# Interface mutations in an antibody Fv against RimM

The site examined on ribosome maturation factor RimM, from the Bacteroidota/Chlorobiota group, posed a problem of mixed chemistry: nonpolar side chains lay among acidic and basic ones, across helices, strands and loops. An antibody covering such a surface must make up for the water it displaces from polar groups. All structures and binding outcomes described here were computed, not measured.

Target sequence: MPPPTASTPDDSADPGPDFADVPPTDLVKVGFIFRPHGLDGELKIDPSATDDPARFEVLPTVFVGPHPRRVVRHDIASVRYQKTKRGITVILGLDGIVDRDDAEAVAKMDVFATEAALGLEDDELFADDLVGWTVVTEEGAVQGTVADFMEMPAQDLFVVRTPEDTEAMIPAIDDFIIEIDEEAERIVVRPIDGLMDA

Starting Fv: VH: QVQLVQSGAEVKKPGASVKVSCKASGYGAEEYPIHWVRQAPGQGLEWVGWIVIGIGLTFYAQKFRGRVTMTRDTSISTAYMELSRLRSDDTAVYYCARGAKGIPPRAFAYWGRGTLVTVSS VL: QAVLTQPPSVSGAPGQRVTISCTGSSSSTIANAFVHWYQQLPGTAPKLLIYGNNNRLSGVPDRFSGSKSGTSASLAITGLQAEDEADYYCQSADLRLKEPVFGGGTQLTVL

Here is the predicted structure of the unmutated complex.
């Protein structure tokens, strides 16, 4: 029985994609790569992991791999949309994926984005986001709309334009702001006599 | 080859609506979002929203939700933007714009010539 | 909504270098989104110059360059020429609202 041969020389075996040593810890799945699209490296993406395929219009960078701990970073180079019988499909171009062979190497992998890139780390409403929202009392009586937000040394103020086309100031503190209803785009307030008359 | 051809100038009274068209031709005309961007006289650029002609997918800027509607006619590869309850501060040039192959989304490589909408009593 | 702040105006003599800054109001723009730059000549539509922070569109002279650091971006123009006199806009995104956002614009004057 001959002895086994010496060491194999093949530690250059195809190791697959050059995955990041320390991937981001905040990756969220946003899509799945079905297959190459065309000859120029574009990818046909199932966007169903995200509720909103419009998200791809604003993402700068994605991470591609079989697992969130085994990914390669790619800048997004193009996004376009097609309709199929299964619904909306995203056609994605990635920096560094330039032909069909490159695209085939990433087929059937997942697409991730960081929570920062998805805007998930910033769940706080900014005051400017509230401009145009309806202001109501706890009883539902309409007081007006938010016209502005003023940052003041003592306290911040909402400027409310009344139905009579006047402006009133409401302190932006819990004593007066009962509820901020993002879904209804309204602010529920407890008005103070005299403040709503300003 | 890629071209965005817009409808002509409009004059409207406050409270009316205006509908501006953008005929898209060339590579990807029905697959790339057609964005609408306006510019009031002497002012900067303001984004309004986008539509994909081929599938009718839309997304509107928060500022214009409730007043803007975007539609399309795939038979003539044309996008429309309609703005209702017009005010004098809606006076602007309304551009359509789109991206290009190999360029990231929202980098607008192609622009229409613009449509002036004037709102005056 | 995120705000991108640009200086209202800048100026330079022919041959000089100028920079135009673009500063985001929050971390949900510029820092985590691409920045693009446009030139607008009087009476014309904007023209894309720089995309994806620092890539020149084909046909744009190499004296135009873009950069980004943190919540700020910059357009640099070297070897300033008379035809560079225009308005310049930065554009990024509000990632939370999923909206493109433009800076207020900068009027460049060539002296």
């Amino acid at each position: 029985m001959p002895p086994p041969t010496a060491s194999t020389p093949d530690d250059s075996a195809d190791p697959g994609p050059d995955f990041a040593d320390v991937p981001p810890t905040d990756l969220v799945k946003v899509g799945f790569i079905f297959r190459p699209h065309g000859l120029d490296g574009e990818l046909k993406i199932d966007p169903s992991a995200t509720d909103d395929p419009a998200r791809f219009e604003v993402l700068p960078t994605v991470f591609v791999g079989p697992h969130p701990r085994r990914v390669v970073r790619h800048d997004i180079a193009s996004v376009r949309y097609q309709k199929t019988k299964r619904g909306i499909t995203v056609i994605l171009g990635l920096d560094g994926i330039v032909d069909r062979d490159d695209a085939e190497a990433v087929a059937k992998m997942d697409v991730f984005a960081t929570e920062a890139a998805l805007g998930l780390e910033d769940d706080e409403l900014f005051a400017d986001d509230l401009v145009g929202w309806t202001v109501v009392t706890e009883e539902g009586a309409v007081q007006g709309t938010v016209a502005d937000f003023m940052e003041m040394p003592a306290q911040d103020l909402f400027v409310v334009r009344t139905p009579e086309d006047t402006e009133a100031m409401i302190p932006a503190i819990d004593d007066f702001i009962i509820e901020i209803d993002e879904e209804a785009e309204r602010i529920v307030v407890r008005p103070i006599d005299g403040l709503m008359d300003a | 080859q890629v071209q965005l051809v817009q409808s002509g100038a409009e004059v409207k009274k406050p409270g009316a609506s205006v509908k501006v068209s953008c005929k898209a031709s060339g590579y990807g005309a029905e697959e790339y979002p057609i964005h609408w961007v306006r510019q009031a006289p002497g002012q900067g650029l303001e984004w309004v929203g986008w539509i994909v002609i081929g599938i009718g997918l839309t997304f509107y800027a928060q500022k214009f939700r409730g007043r803007v509607t975007m539609t399309r006619d795939t038979s003539i590869s044309t996008a429309y933007m309609e703005l209702s309850r017009l005010r004098s501060d809606d006076t602007a040039v309304y551009y359509c714009a789109r991206g290009a192959k190999g360029i990231p989304p929202r980098a607008f490589a192609y622009w229409g010539r613009g449509t002036l909408v004037t709102v005056s009593s | 909504q995120a705000v991108l702040t640009q200086p209202p105006s800048v100026s330079g003599a022919p041959g000089q270098r100028v920079t135009i800054s673009c500063t985001g109001s929050s971390s949900s723009t510029i820092a985590n989104a691409f920045v693009h730059w446009y030139q607008q000549l009087p009476g014309t539509a904007p023209k894309l110059l720089i995309y994806g922070n620092n890539n020149r569109l084909s046909g744009v002279p190499d004296r135009f360059s873009g950069s980004k650091s943190g919540t700020s971006a910059s357009l640099a123009i070297t070897g300033l020429q008379a035809e560079d006199e225009a308005d310049y806009y930065c554009q990024s995104a509000d990632l939370r609202l999923k909206e493109p956002v433009f800076g207020g614009g900068t009027q460049l004057t060539v002296l």

Numbering is sequential along each chain. Antibody residues are labelled heavy or light, and unlabelled residues belong to RimM. Each variant was made from, and compared with, the best design so far; mutations were kept only where stated.

## Variant 1

Light Arg96 to Pro changed a CDR-L3 residue that grazed Glu124 and Phe126. Applied to the starting design, it was predicted to be binding-neutral. The proline only brushed Gly119, suggesting that neither side chain contributed much.

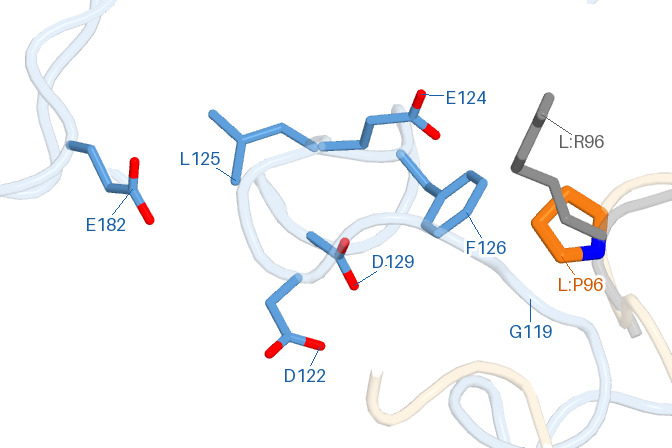
Light Arg96 to Pro, with the old side chain gray, the new one orange and target residues, including Gly119, Glu124 and Phe126, blue. Throughout, dashed lines are the polar contacts of just the one model drawn; a bond that most other predictions lack is treated as absent in the text.

## Variant 2

Heavy Pro105 to Lys (CDR-H3) accompanied light Ala93 to Trp (CDR-L3). The proline had rested against Glu57, Ile76 and Val79, the alanine against Val58. With this pair, predicted binding suffered. The lysine hydrogen-bonded to the Glu57 and Leu59 backbones, but the pose shifted and light-chain contacts with Pro60 and Ala116 disappeared, perhaps to accommodate tryptophan beside Val58.

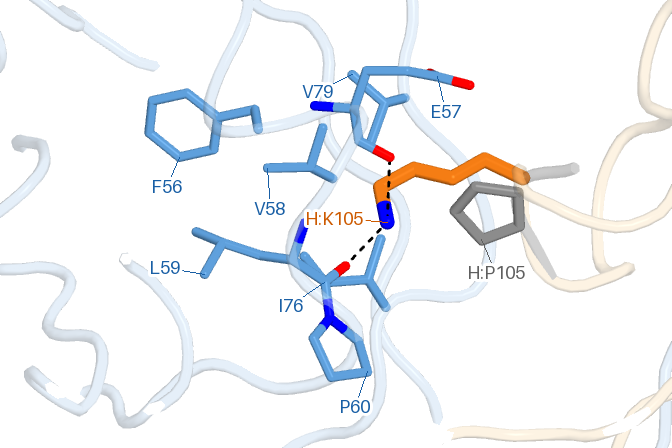
Heavy Pro105 to Lys near Glu57, Leu59 and Ile76, with the old binder overlaid on the new pose.

## Variant 3

Light Arg96 to Lys was paired with light Lys98 to Leu. The arginine had been peripheral, while light Lys98 had formed a salt bridge with Asp52 close to positively charged Arg55. In the model, this variant engaged RimM more strongly, and both mutations were kept. Light Lys96 met Gly119 and Asp122 and paired with Asp123; light Leu98 lay against Asp52, Ala54 and Arg55. The new ion pair, relief of repulsion, or both may have helped.

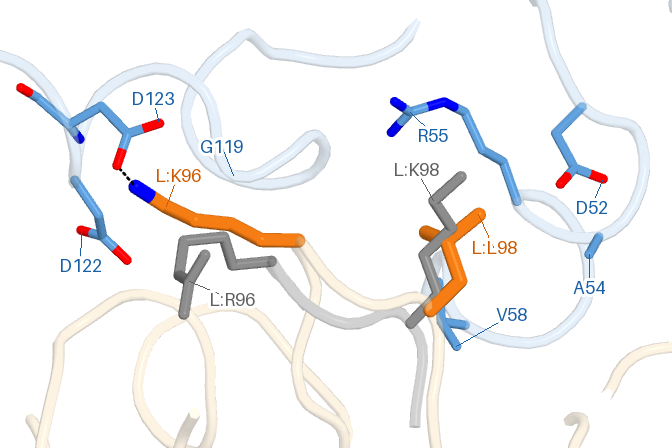
Light Arg96 to Lys and light Lys98 to Leu, with Asp52, Arg55 and Asp123.

## Variant 4

Light Leu95 to Gln and light Leu98 to Asp replaced two CDR-L3 leucines, the first touching Val58 and Ala117, the second Asp52, Ala54 and Arg55. The modelled grip was about as tight as before. Glutamine preserved the packing and hydrogen-bonded to both partners' backbones, while aspartate paired with Arg55. These bonds plausibly offset the cost of burying polar groups.

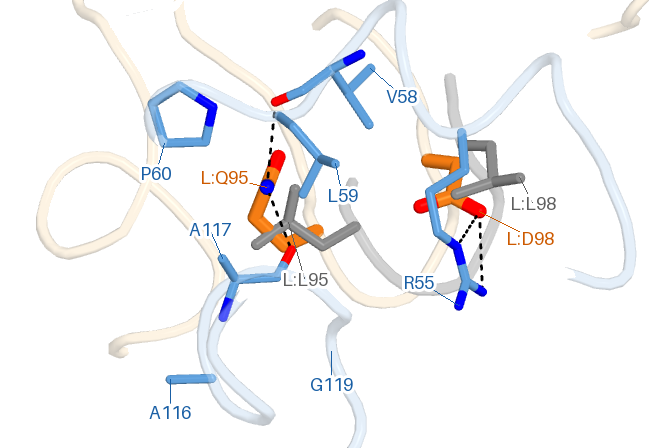
Light Leu95 to Gln and light Leu98 to Asp, with Arg55, Val58 and Ala117.

## Variant 5

Heavy Tyr27 to Ile (CDR-H1) and heavy Phe59 to Ile (CDR-H2) removed two rings, one skimming Glu42 and Arg80, the other resting on Ala54. Our model suggested that this hindered recognition. Heavy Ile27 made no lasting contact, heavy Ile59 still reached Ala54, and light Ala93 lost Val58. Either ring may have helped seat the antibody.

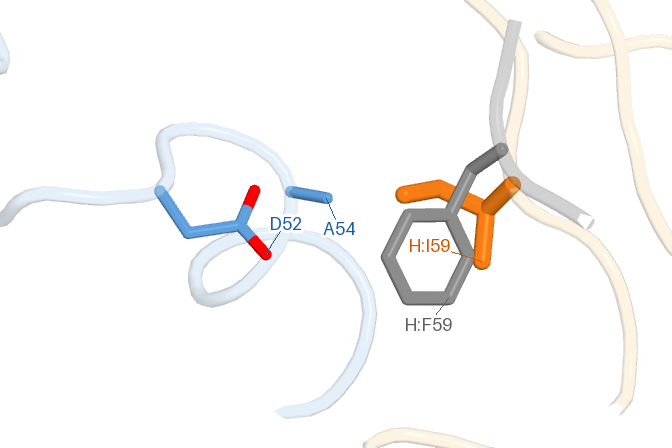
Heavy Phe59 to Ile beside Asp52 and Ala54.

## Variant 6

Light Ala93 to Trp and light Leu95 to Ser altered two neighbours of Val58, the leucine also touching Ala117. Applied to the best design so far, they disfavored predicted binding. Tryptophan still met Val58, but serine had no stable partner and the pose shifted. Crowding, lost packing or both could have been responsible.

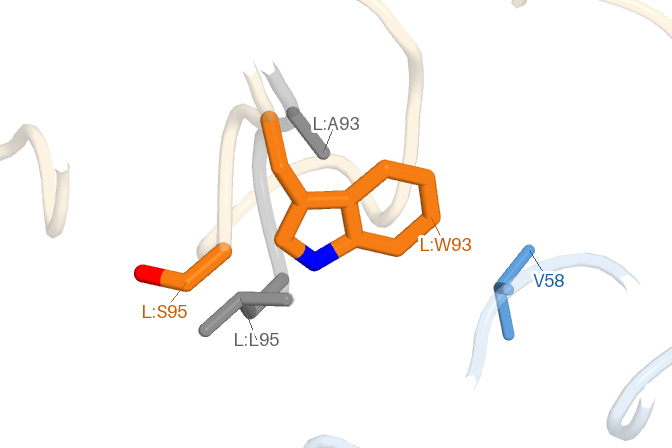
Light Ala93 to Trp and light Leu95 to Ser near Val58, with the old binder overlaid on the new pose.

## Variant 7

Light Leu95 to Asp alone changed the side chain covering Val58 and Ala117. On this mutation, computed binding suffered. Aspartate made no persistent contact, and several heavy-chain contacts lapsed. Unlike glutamine, it was probably too short for this nonpolar patch, and its charge costly to bury.

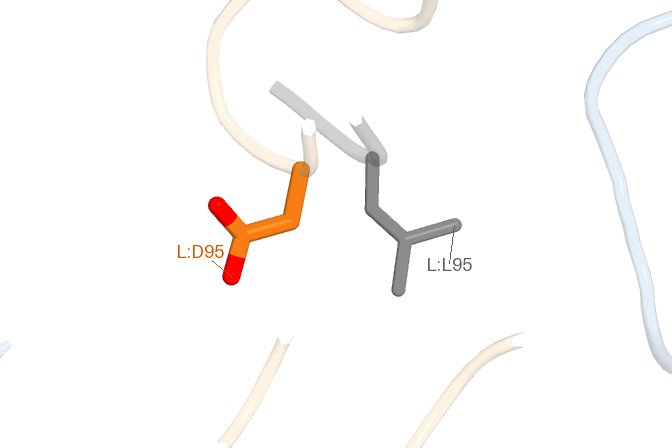
Light Leu95 to Asp, with the old binder overlaid on the new pose.

## Variant 8

Heavy Ile55 to Leu joined heavy Phe59 to Ile in CDR-H2. The former position had contacted Tyr81, Gln82 and Lys83, the latter Ala54. This variant was predicted to engage RimM less strongly. Heavy Leu55 kept its partners and added Ile88, whereas heavy Ile59 lost Ala54. As in variant 5, the missing phenylalanine was a plausible cause, though not an isolated one.

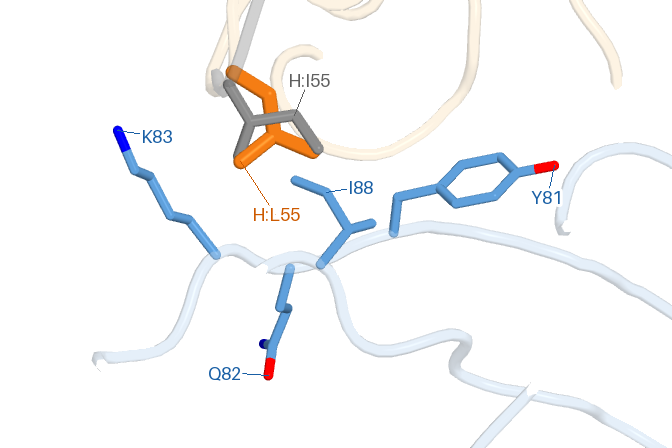
Heavy Ile55 to Leu beside Tyr81, Gln82, Lys83 and Ile88.

## Variant 9

Heavy Ile55 to Gln changed the same contact with Tyr81 through Lys83, while heavy Lys101 to Tyr replaced the CDR-H3 partner of Asp40. The predicted grip was looser. Glutamine retained the packing and bonded to the Lys83 backbone; tyrosine bonded to the Asp40 backbone. These hydrogen bonds may not have repaid the lost salt bridge to Asp40.

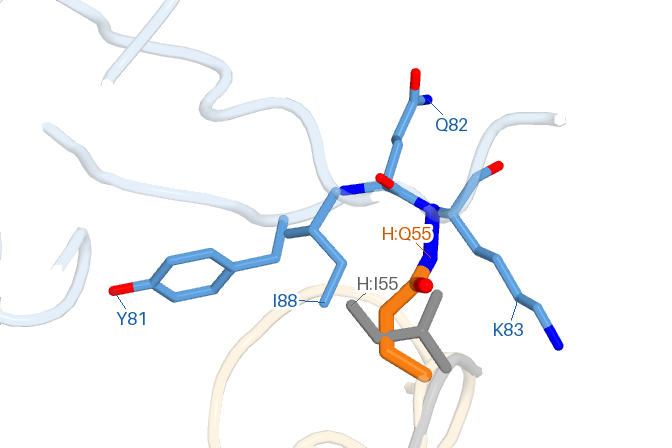
Heavy Ile55 to Gln beside Tyr81, Gln82 and Lys83.

## Variant 10

Heavy Pro104 to Lys and heavy Pro105 to Thr replaced adjacent CDR-H3 prolines. The first had scarcely reached Ile76 and Ala77; the second had contacted Glu57, Ile76 and Val79. Our model suggested enhanced recognition, and both mutations were carried forward. Lysine lay against Ala77 and paired with Asp95, while threonine formed a main-chain hydrogen bond with Ile76. Proline lacks an amide hydrogen, so the gain may have reflected new backbone bonding as well as complementary charge.

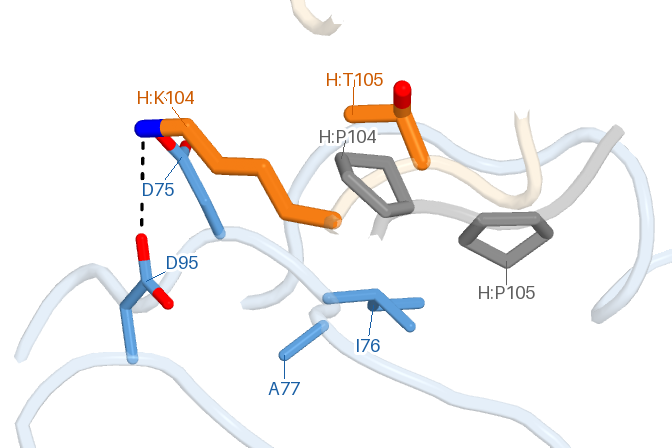
Heavy Pro104 to Lys and heavy Pro105 to Thr near Ile76 and Asp95, with the old binder overlaid on the new pose.

## Variant 11

Heavy Trp50 to Pro (CDR-H2) came with light Asn32 to Arg (CDR-L1). The tryptophan had spanned Ala54, Glu57 and Tyr81, and the asparagine had touched Ala116. Applied together, these mutations strongly disfavored modelled binding. Arginine gained a salt bridge with Glu121, but proline held no contacts and the pose shifted. Losing the broad indole surface probably outweighed the added ion pair.

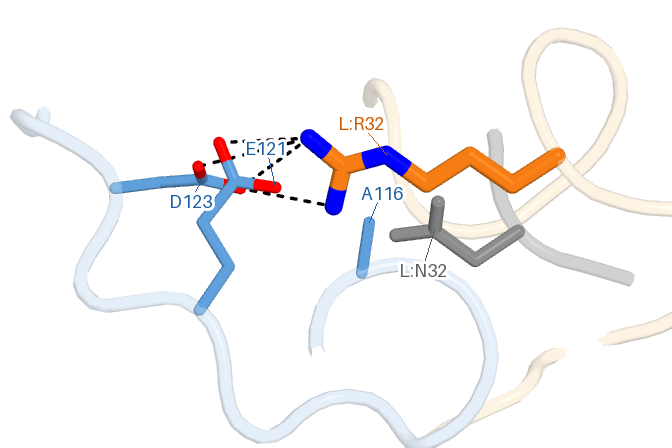
Light Asn32 to Arg near Ala116, Glu121 and Asp123.

## Variant 12

Heavy Pro33 to Phe enlarged a CDR-H1 residue against Glu57 and Tyr81, and light Leu95 to Phe enlarged the one against Val58 and Ala117. Here predicted binding suffered greatly. The antibody adopted another pose, with heavy Phe33 disengaged and light Phe95 against Gln155, Leu157, Pro171 and Leu195. The original interface may have lacked room for one or both rings.

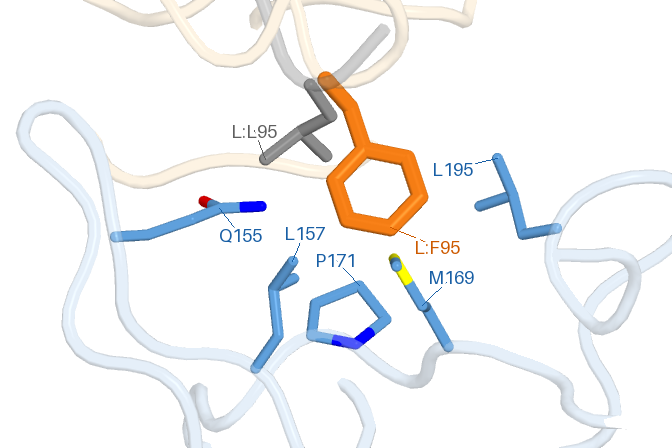
Light Leu95 to Phe near Leu157, Pro171 and Leu195, with the old binder overlaid on the new pose.

## Variant 13

Heavy Lys104 to Arg was combined with light Leu98 to Ile. The lysine had contacted Ala77 and Asp95, and the leucine by then touched Asp52, Arg55 and Val58. The modelled variant engaged RimM about as strongly as the best design so far. Arginine paired with both Asp75 and Asp95, and isoleucine met Ala54, Arg55 and Val58. Conserving charge and hydrophobicity apparently sufficed.

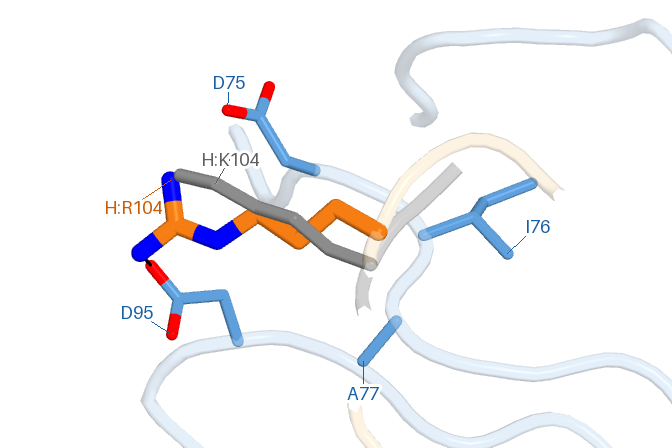
Heavy Lys104 to Arg beside Asp75 and Asp95.

## Variant 14

Heavy Glu31 to Lys (CDR-H1) accompanied light Phe34 to Tyr (CDR-L1). The glutamate had paired with Arg80 and hydrogen-bonded to Gln82 and, through its backbone, Tyr81; the phenylalanine had covered Pro60 and Asp75. The computed grip was far looser. In a different pose, lysine had no steady partner and tyrosine met Gln155, Ile173 and Asp174. Charge reversal beside Arg80 was a likely cause, although the added hydroxyl could have contributed.

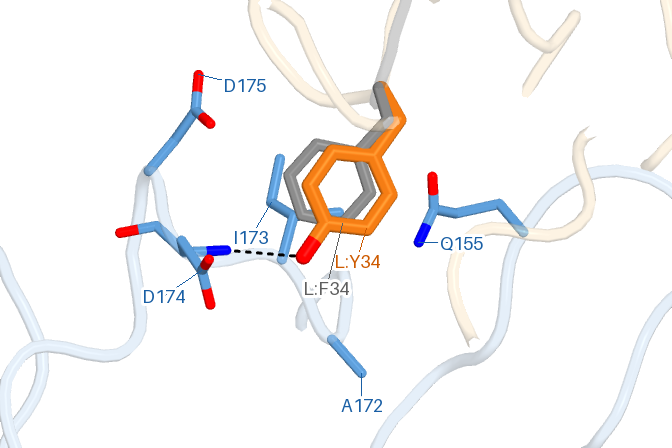
Light Phe34 to Tyr near Gln155, Ile173 and Asp174, with the old binder overlaid on the new pose.

## Variant 15

Heavy Glu31 to Asp and heavy Ile55 to Arg altered two residues lining the strand from Arg80 to Lys83. Our model suggested severely hindered recognition. No reliable pose emerged, so contacts could not explain the result. Aspartate's shorter reach and repulsion between arginine and Lys83 were both possibilities.

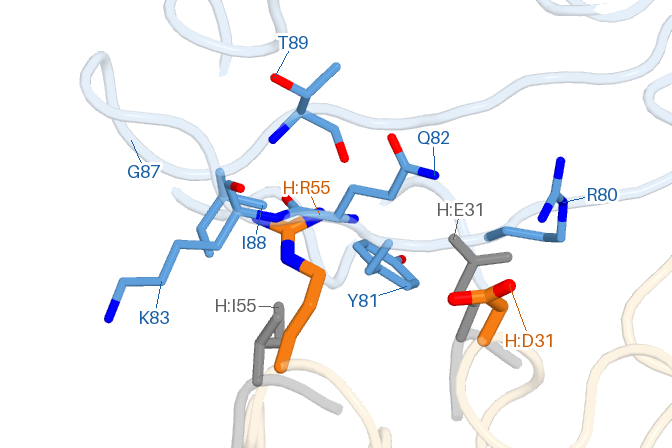
Heavy Glu31 to Asp and heavy Ile55 to Arg, overlaid on the earlier pose near Arg80 and Lys83.

## Variant 16

Heavy Glu31 to Tyr and light Phe34 to His replaced the acid facing Arg80 and the ring over Pro60 and Asp75. Applied to the best design so far, they greatly disfavored predicted binding. The antibody could not be placed with confidence, leaving no contacts to interpret. Loss of the glutamate, shared with the two preceding variants, was the common suspect.

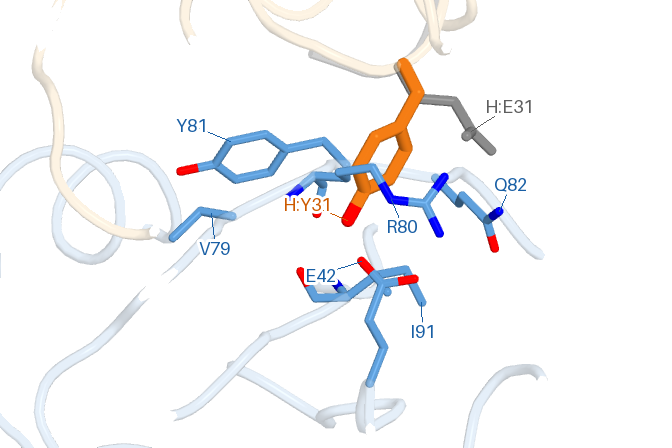
Heavy Glu31 to Tyr, overlaid on the earlier pose near Arg80, Tyr81 and Gln82.

## Variant 17

Heavy Arg106 to Gly removed a CDR-H3 side chain that had hydrogen-bonded to the Glu57, Leu59 and Ile76 backbones and pressed against Glu57, Ile76 and Val79. With this mutation, predicted binding improved, and it was kept. Glycine made a main-chain hydrogen bond with Glu57, heavy Gly102 and heavy Ile103 did likewise with Ala77, and heavy Thr105 bonded to the Leu59 backbone. Less bulk and greater flexibility probably let the loop settle against the target.

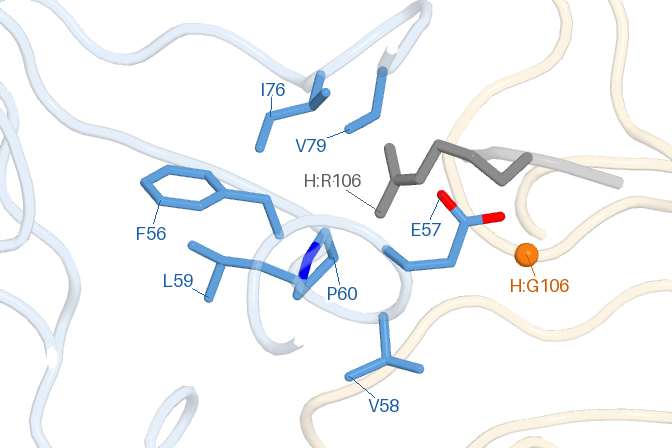
Heavy Arg106 to Gly near Glu57, Leu59 and Ile76.

## The resulting design and the preferences of the site

The best design overall carried light Lys96, light Leu98, heavy Lys104, heavy Thr105 and heavy Gly106. Its predicted binding was far better than that of the starting Fv, and its interface was modelled confidently.

Final Fv: VH: QVQLVQSGAEVKKPGASVKVSCKASGYGAEEYPIHWVRQAPGQGLEWVGWIVIGIGLTFYAQKFRGRVTMTRDTSISTAYMELSRLRSDDTAVYYCARGAKGIKTGAFAYWGRGTLVTVSS VL: QAVLTQPPSVSGAPGQRVTISCTGSSSSTIANAFVHWYQQLPGTAPKLLIYGNNNRLSGVPDRFSGSKSGTSASLAITGLQAEDEADYYCQSADLKLLEPVFGGGTQLTVL

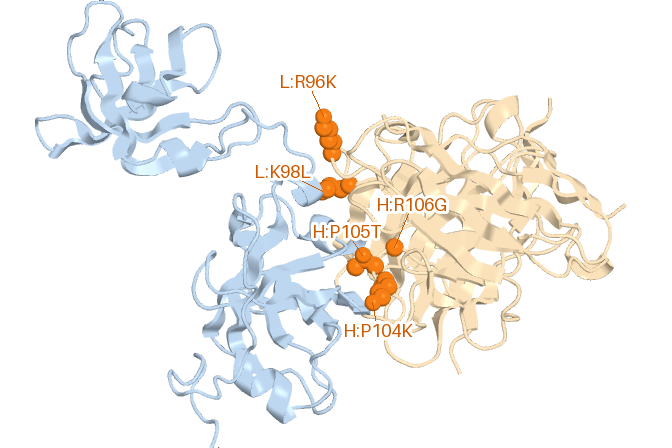
The final complex, with RimM pale blue, the antibody pale orange and side chains differing from the start as orange spheres.

The predictions favored a CDR-H3 able to hydrogen-bond to the backbone of Glu57, Leu59, Ile76 and Ala77, with threonine at heavy 105 and glycine at heavy 106. They also favored complementary charges: heavy Lys101 at Asp40, lysine or arginine at heavy 104 near Asp75 and Asp95, light Lys96 near Glu121, and heavy Glu31 at Arg80.

The preferred packing placed heavy Pro33, heavy Trp50 and heavy Ile55 around Tyr81, heavy Phe59 on Ala54, light Phe34 on Pro60 and a small light Ala93 beside Val58. Light 95 was best served by a side chain reaching Val58 and Ala117, as leucine and glutamine did, while light 98 accepted leucine, isoleucine or aspartate.

The predictions argued against short polar residues at light 95, bulky rings at heavy 33 or light 93, and replacing heavy Glu31, heavy Trp50 or heavy Phe59. Most of these preferences were inferred from paired mutations; only the benefit of heavy Gly106 and the cost of light Asp95 were seen in isolation.